Designing an antibody against NapD

The target is the chaperone NapD from Pseudomonadota: MSHEQTEDEGYIGCIVGAVVQLKPDTATETGQQLAACAGVEIHGEDEQSRLVITMEAATSKAALKLTEQIQNMDGVLSVTPVYQHCEENQQQDQQGGWKWR

The starting antibody Fv is: VH: QVQLLESGGKLVKPGGSLRLSCAASGFDDDGPHMIWIRQAPGKGLEWISYIGGFGSKTIYADSLMGRFTISRDNAKNSLYLQMNSLRTEDTAVYYCARRGVDPFGGLPMLLGFRHWGQGTLVTVSS VL: DIVMTQSPLSLPVTPGEPASISCRSSQSLYRRYTPTYFEWYLQKPGQSPQLLIYLVSNRNSGVPDRFSGSGSGTDFTLKISRVEAEDAGVYYCMQDVQTTITFGGGTKVEIK

Here is the predicted structure of the unmutated complex.
């Protein structure tokens, strides 16, 4: 890492971990719609229709937009972000992926 | 419109190395997963590796893990496959592919692998 | 890895007649919170593969409605209601519901 703050178009991205509460009576359908979204992965579930997800987007603005879209899905009661890491402008790297910092 | 173009395929001796590129155009920056697939002459399709949209997740077919490395440079809209310790059985046409995304469904829904390059031929021979 | 087994391996068809291709997975592709990423691809002679069907039964844009996909669990089918000369090529099924992606071995459709 040569610079901490540079404008750059590389692999810059934002990953947000969140807990999504689904309406129980449509949880399977809503969860499958959620899992089909670009940039979304489901990492865990419980018996109370809560899903642990990650959302990946190019920028923090795009991650926020995706969060809002998920909050507005029929069958989604809430989206609670629990983790965010954005590598904008400084961690761009030719190999892709994120780095510890 | 998304277009993919592979390059870098050539004749290489066994034990050699080669880096393939896949140049993409027309992507939005929220692009989904990309993969490498190969097809040996007269054979079927074989998946090689997968990379997430921002390079945070990489997966390899078991038989190829350790010799090949997938990477991505979103600033250049490019996907790469570094191939080391090449063997004659690695002779194939190599394709890159990317999932489609529905921009008008209210949510960015992943479709099938709608976008494929034309392929680049790698020949591993003495 | 999930093994995808296609049948038949070769399918000669008279133009205008129906065709049916089967794909069986070694384990169920159903996951509660994973879409059934099961897809059909056509590779015409000398061309790259092209997507026909995604999510079991959805036609990709530009694919004629004579193509239909169906199935669940371990058994999946691609049907062509009336085969045309342009449908010749090798058809592959594919799954992406687990960590690894696997293709079927292919079915060669020949127009007679």
């Amino acid at each position: 890492m040569s610079h901490e703050q540079t404008e750059d178009e590389g692999y810059i991205g934002c990953i947000v971990g969140a807990v999504v509460q689904l309406k129980p009576d449509t949880a399977t359908e809503t969860g499958q719609q959620l899992a089909a979204c670009a940039g979304v992965e489901i990492h865990g579930e419980d018996e109370q229709s809560r899903l642990v997800i990650t959302m990946e987007a190019a920028t923090s603005k795009a991650a926020l937009k995706l969060t809002e879209q998920i909050q507005n899905m029929d069958g989604v009661l809430s989206v609670t972000p629990v983790y965010q890491h954005c590598e904008e402008n400084q961690q761009q790297d030719q190999q892709g992926g994120w780095k510890w910092r | 419109q998304v277009q993919l173009l592979e390059s870098g395929g050539k004749l290489v001796k066994p034990g050699g190395s080669l880096r393939l590129s896949c140049a993409a155009s027309g992507f939005d920056d929220d692009g989904p997963h990309m993969i490498w697939i190969r097809q040996a002459p007269g054979k079927g399709l074989e998946w090689i590796s997968y990379i997430g949209g921002f390079g945070s997740k990489t997966i390899y077919a078991d038989s190829l893990m350790g010799r090949f490395t997938i990477s991505r440079d979103n600033a250049k809209n490019s996907l790469y496959l570094q191939m080391n310790s090449l063997r004659t059985e690695d002779t194939a046409v190599y394709y890159c592919a990317r999932r489609g995304v529905d921009p008008f469904g209210g949510l960015p829904m992943l479709l099938g692998f709608r976008h494929w390059g034309q392929g680049t031929l790698v020949t591993v021979s003495s | 890895d999930i093994v995808m087994t296609q049948s038949p391996l070769s399918l000669p068809v008279t133009p205008g007649e129906p065709a049916s291709i089967s794909c069986r997975s070694s384990q169920s592709l159903y996951r509660r919170y994973t879409p059934t990423y099961f897809e059909w691809y056509l590779q015409k002679p000398g061309q790259s593969p092209q997507l026909l069907i995604y999510l079991v039964s959805n036609r990709n844009s530009g694919v004629p409605d004579r193509f239909s996909g169906s199935g669940s669990g371990t058994d999946f089918t691609l049907k062509i209601s009336r085969v045309e000369a342009e449908d010749a090529g090798v058809y592959y099924c594919m799954q992406d519901v687990q960590t690894t992606i696997t293709f079927g071995g292919g079915t060669k459709v020949e127009i007679k």

Binder residues are marked heavy or light and numbered sequentially along each chain; unmarked residues belong to the target. Heavy CDR2 meets Glu41 and Glu56 on the target's strands. Heavy CDR3 lies along Ala36 to Ala38, where a helix runs into a loop, and light CDR1 covers that helix near Thr28 and Gln32. The structures come from modelling, and every effect on binding is a prediction drawn from those models, not a measurement.

What happens with heavy L107I? It is predicted to destabilize the complex. Heavy Leu107 rests against Cys37, Gln69 and Met73, and the variant has no reliable pose. Isoleucine is just as hydrophobic but branches nearer the backbone, so shape may matter here.

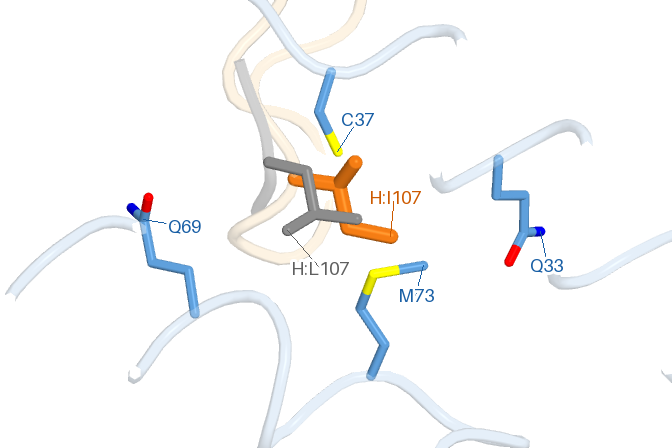
Heavy L107I near Cys37, Gln69 and Met73, with the old side chain gray, the new one orange and target residues blue. Throughout, dashed lines are the polar contacts of just the one model drawn; the text counts only contacts that most of the models share.

How does heavy K57N fare? It is predicted to destabilize the complex greatly. Heavy Lys57 forms a salt bridge with Glu41, which a short, neutral asparagine cannot make. The model finds no dependable placement, suggesting that this design relies on the charge pair.

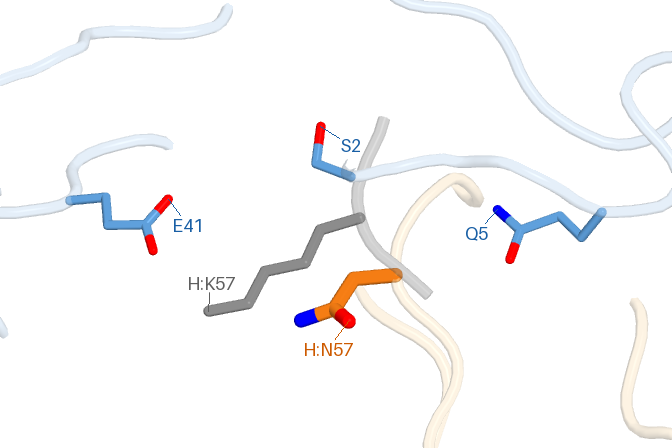
Heavy K57N near Glu41.

What about heavy F54Y + light R31P? Strong destabilization is predicted. Heavy Phe54 lies against Glu56, Ala57 and Ala58, while light Arg31 has a backbone hydrogen bond to Gln32. The added hydroxyl or proline's constrained backbone could be responsible, but the resulting pose is too uncertain to interpret.

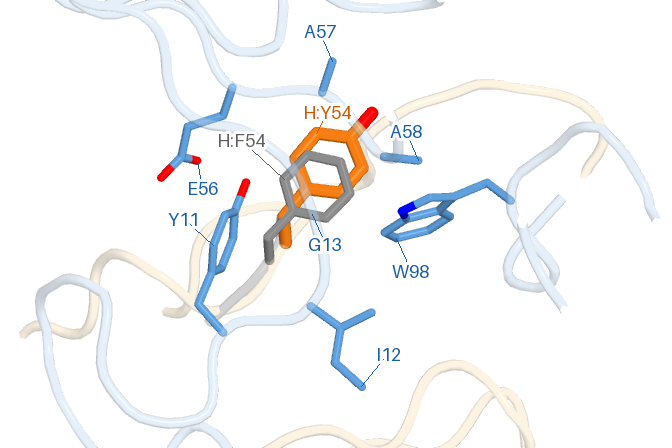
Heavy F54Y near Glu56, Ala57 and Ala58.

What does heavy L110H + light Y37M do? The pair is predicted to leave the complex far less stable. Heavy Leu110 covers Ala36 to Ala38 and bonds backbone to backbone with Ala36, whereas light Tyr37 only grazes Ala35 and Ala36. Polar histidine may suit this nonpolar patch poorly, though no clear pose emerges and either change could contribute.

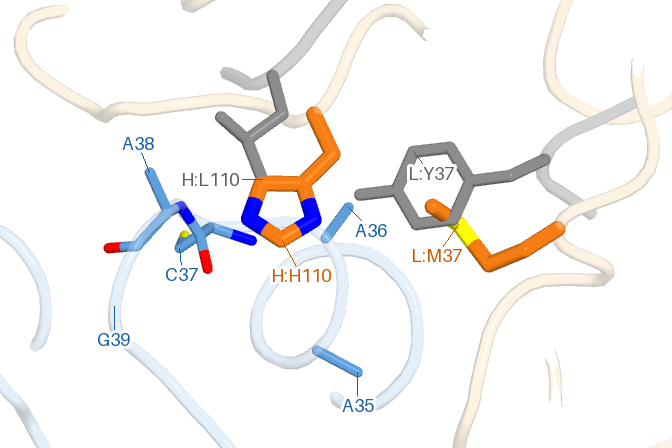
Heavy L110H + light Y37M near Ala35 to Gly39.

And light Y33R? It is predicted to destabilize the complex severely. Light Tyr33 nestles among Thr28, Gly31, Ile42, Glu45 and Leu51. Despite the nearby glutamate, the arginine variant finds no convincing pose, perhaps because a flexible, charged chain cannot replace the ring's packing.

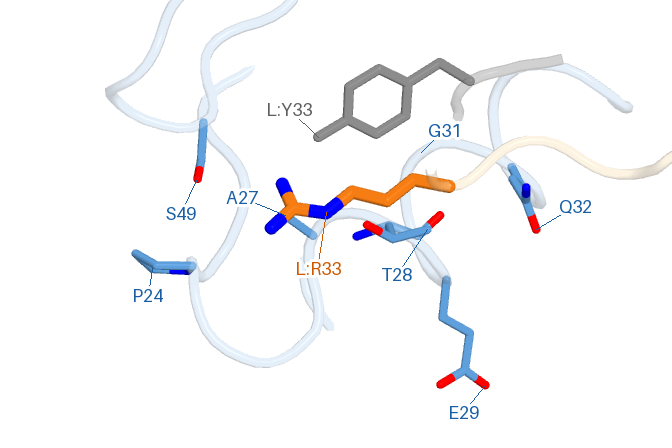
Light Y33R laid onto the earlier design's pose, near Ala27, Thr28 and Gly31.

What comes of heavy S56F + K57R? This step is predicted to stabilize the complex, and both changes are kept. Heavy Phe56 trades serine's hydrogen bond to Glu56 for packing across Gly13, Cys14, Ile15, Glu56 and Glu87. Heavy Arg57 preserves the Glu41 salt bridge and also leans on that residue. The pose shifts, and light Pro35 reaches Gln32. Burying more surface plausibly helps, although the two changes share the credit.

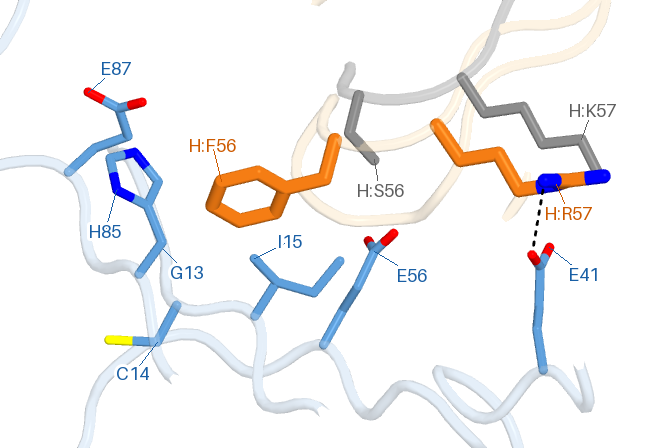
Heavy S56F + K57R near Gly13 to Ile15, Glu41, Glu56 and Glu87.

Where does heavy G106F + light Y33L lead? Against the best design so far, it is predicted to be strongly destabilizing. Heavy Gly106 has a backbone hydrogen bond to Gln69 and may lack room for a ring, while light position 33 loses its own ring. No trustworthy pose is available to separate these possibilities.

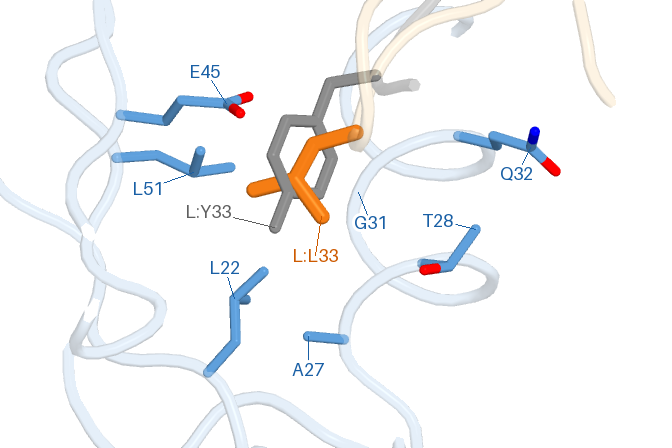
Light Y33L near Ala27, Thr28, Gly31, Glu45 and Leu51.

How does the complex respond to heavy G53R + light Y33M? It is predicted to lose stability. Heavy Arg53 hydrogen-bonds with Glu56, which glycine only brushed, and light Arg32 gains a salt bridge with Glu45. However, light Met33 misses Leu51, and heavy Arg57 stops packing against Glu41. The new bonds apparently do not repay these losses.

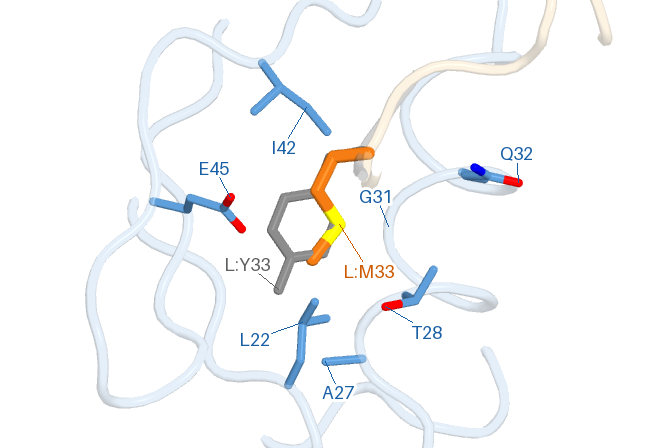
Light Y33M near Ala27, Thr28, Gly31 and Glu45.

What follows from heavy G52S? It is predicted to stabilize the complex and is carried forward. Glycine hardly reaches Glu56, but serine's small hydroxyl hydrogen-bonds to it. That bond is the likely source of the gain, which comes even though heavy Arg57 gives up its packing on Glu41.

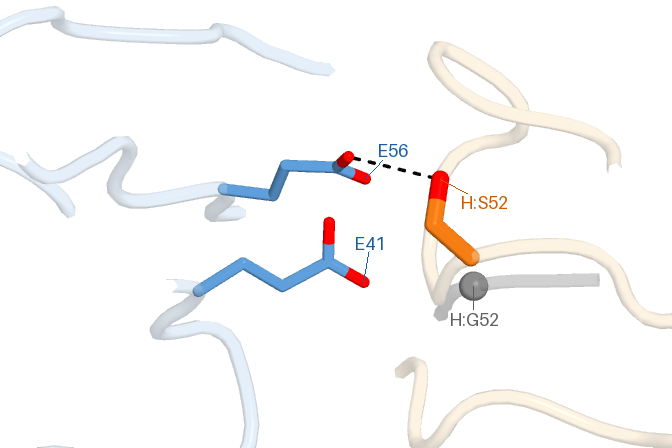
Heavy G52S near Glu41 and Glu56.

What is the effect of light Y33N? The prediction is a less stable complex. Asparagine hydrogen-bonds to Glu45 and touches Ile42 in a shifted pose, and light Arg32 also pairs with Glu45. But tyrosine's packing on Ala27, Thr28, Gly31 and Leu51 disappears, suggesting that filling this site matters more than polar bonding at its edge.

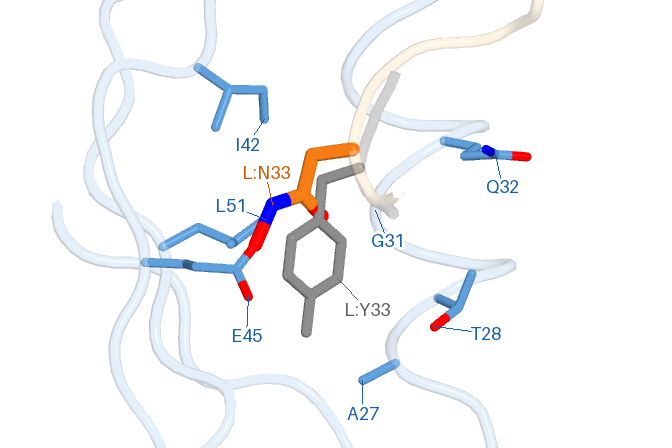
Light Y33N near Thr28, Ile42, Glu45 and Leu51.

How about heavy S52D + light Y37M? Together they are predicted to destabilize the complex sharply. Heavy Asp52 replaces the serine hydrogen bond with a negative charge beside Glu41 and Glu56, and heavy Phe54 loses a backbone bond to Glu56. Repulsion is the likeliest cause, though light position 37 also loses its faint contact with Ala35 and Ala36.

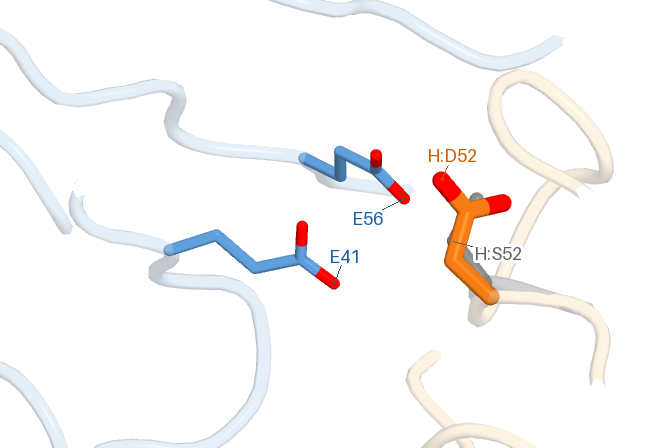
Heavy S52D near Glu41 and Glu56.

What does heavy M109N + light R31Y bring? Predicted stability is about unchanged, and neither change is kept. Heavy Asn109 only skims Gln33, Ala36 and Cys37, where methionine packed, while light Pro35 picks up Ala35. Light Tyr31 retains the bond to Gln32, which runs through the backbone and so can survive a side-chain swap.

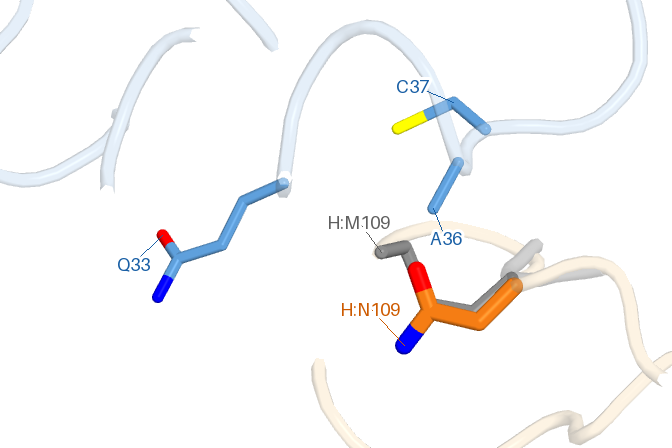
Heavy M109N near Gln33, Ala36 and Cys37.

What happens under heavy Y50L + R57N? The complex is predicted to be about as stable as before, so the best design so far stands. Glu41 loses both its hydrogen bond from heavy Tyr50 and its salt bridge with heavy Arg57, which also leaves His43. The contacts do not explain this tolerance, given asparagine's earlier cost here. Perhaps heavy Ser52 and Phe56 now help hold the loop in place.

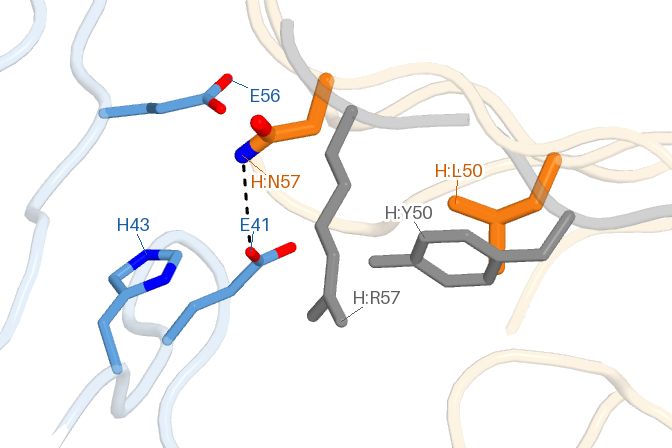
Heavy Y50L + R57N near Glu41, His43 and Glu56.

How do heavy F54L + light Y33F turn out? A large destabilization is predicted. Light Phe33 retains tyrosine's partners, but heavy Leu54 no longer reaches Gly13 or Ala58. The pose moves and heavy Phe56 leaves Glu87. This points toward the lost heavy-chain ring, without excluding a role for the missing hydroxyl.

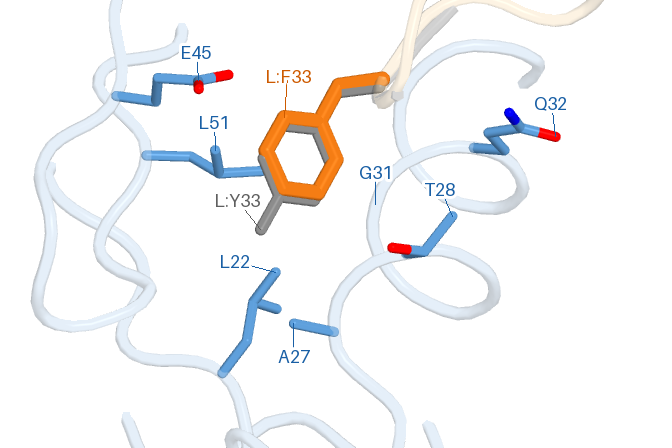
Light Y33F near Ala27, Thr28, Gly31, Glu45 and Leu51.

And heavy P108V + light Y33W? The combination is predicted to destabilize the complex. Heavy Val108 maintains proline's packing and backbone bond with Ala38, and light Trp33 adds Leu22 and a hydrogen bond to Glu45. Yet heavy Leu110 stops packing on Ala36. The contacts explain little, though losing proline's rigidity could loosen the loop.

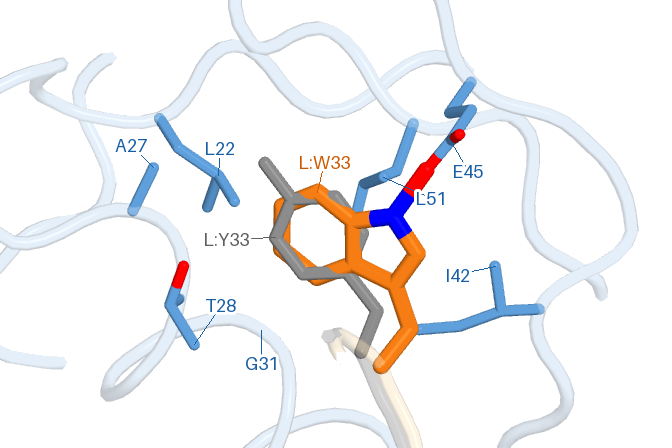
Light Y33W near Leu22, Thr28, Glu45 and Leu51.

What results from heavy F56I + G106I? Predicted stability falls steeply, and the model cannot settle on a pose. Isoleucine lacks the flat face that heavy Phe56 spreads over Gly13 to Ile15. At heavy position 106, it may also hinder the backbone bond to Gln69.

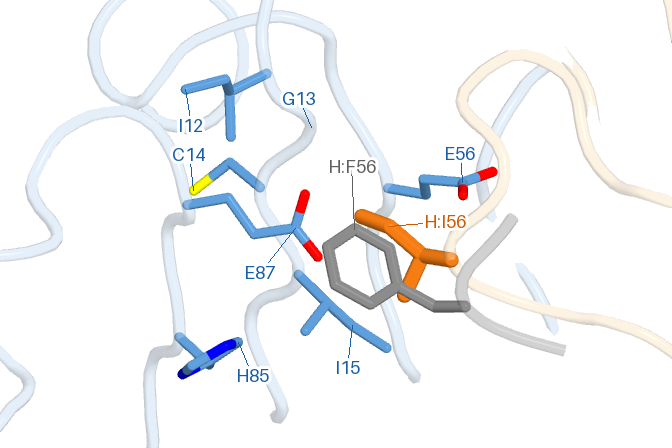
Heavy F56I near Gly13 to Ile15, Glu56, His85 and Glu87.

What if heavy F56I comes with light T34S? This too is predicted to destabilize the complex greatly, again without a reliable pose. Light Thr34 bonds to Gln32 through the backbone, which serine could in principle preserve. Suspicion therefore falls on the change shared with the previous step, although it is never tested alone.

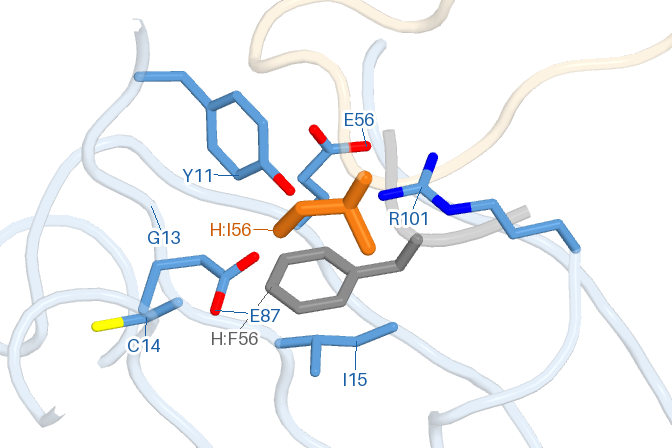
Heavy F56I near Gly13 to Ile15, Glu56 and Glu87.

What does heavy G53L + light P35Y do? It is predicted to stabilize the complex, and both changes are kept. Light Tyr35 adds Gln33 to proline's contacts with Gln32 and Ala36, while heavy Leu53 only brushes Gly39 and Glu56. Heavy Phe104 reaches Gln33 and heavy Phe56 reaches His85, as heavy Met109 withdraws from Gln33, Ala36 and Cys37. Aromatic coverage of the helix may explain the gain, but neither change is isolated.

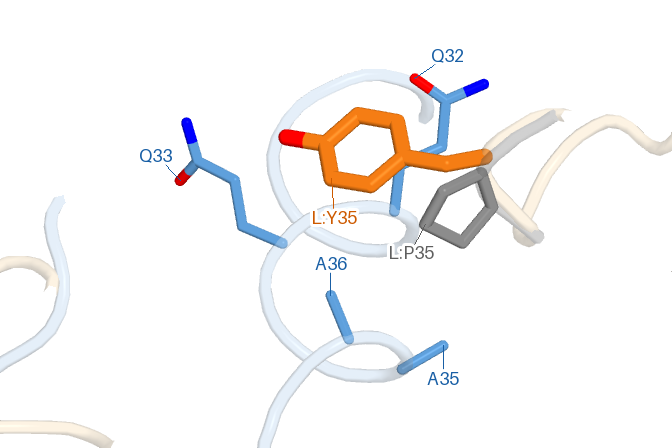
Light P35Y near Gln32, Gln33, Ala35 and Ala36.

The best design overall carries heavy G52S + G53L + S56F + K57R and light P35Y. It has a confidently modelled interface and is predicted to form a far more stable complex than the starting antibody.

Its sequence is: VH: QVQLLESGGKLVKPGGSLRLSCAASGFDDDGPHMIWIRQAPGKGLEWISYISLFGFRTIYADSLMGRFTISRDNAKNSLYLQMNSLRTEDTAVYYCARRGVDPFGGLPMLLGFRHWGQGTLVTVSS VL: DIVMTQSPLSLPVTPGEPASISCRSSQSLYRRYTYTYFEWYLQKPGQSPQLLIYLVSNRNSGVPDRFSGSGSGTDFTLKISRVEAEDAGVYYCMQDVQTTITFGGGTKVEIK

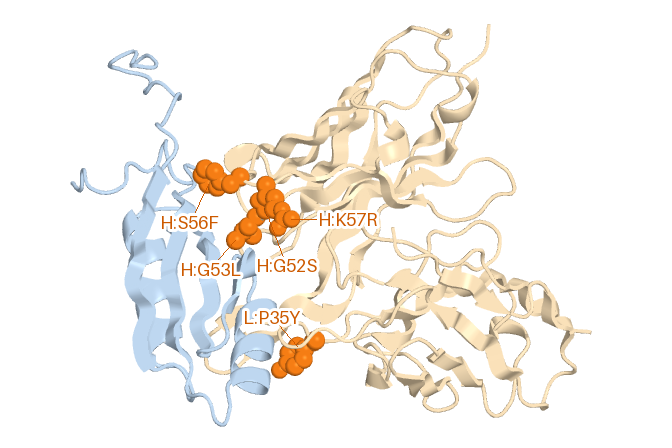
The final complex, with the target pale blue, the binder pale orange and side chains that differ from the start as orange spheres.

What, then, does NapD want from a binder? The predictions favor aromatic rings at separate sites: heavy Phe54 over Glu56 to Ala58, heavy Phe56 over Gly13 to Ile15, and light Tyr33 between Thr28 and Leu51, with light Tyr35 a plausible addition beside Gln33. Between these sites they favor hydrophobic heavy Leu107, Pro108 and Leu110, with backbone bonds to Ala36 and Ala38. Near Glu56, they favor a small hydrogen-bond donor at heavy position 52. A positive charge at heavy position 57 suits Glu41, though it seems less necessary in the later design.

The predictions argue against a negative charge beside Glu41 and Glu56, isoleucine at heavy position 107, and trading ring packing for polar contacts. They also caution against bulk at heavy Gly106, although that evidence, like the case for several of the rings, comes only from paired changes.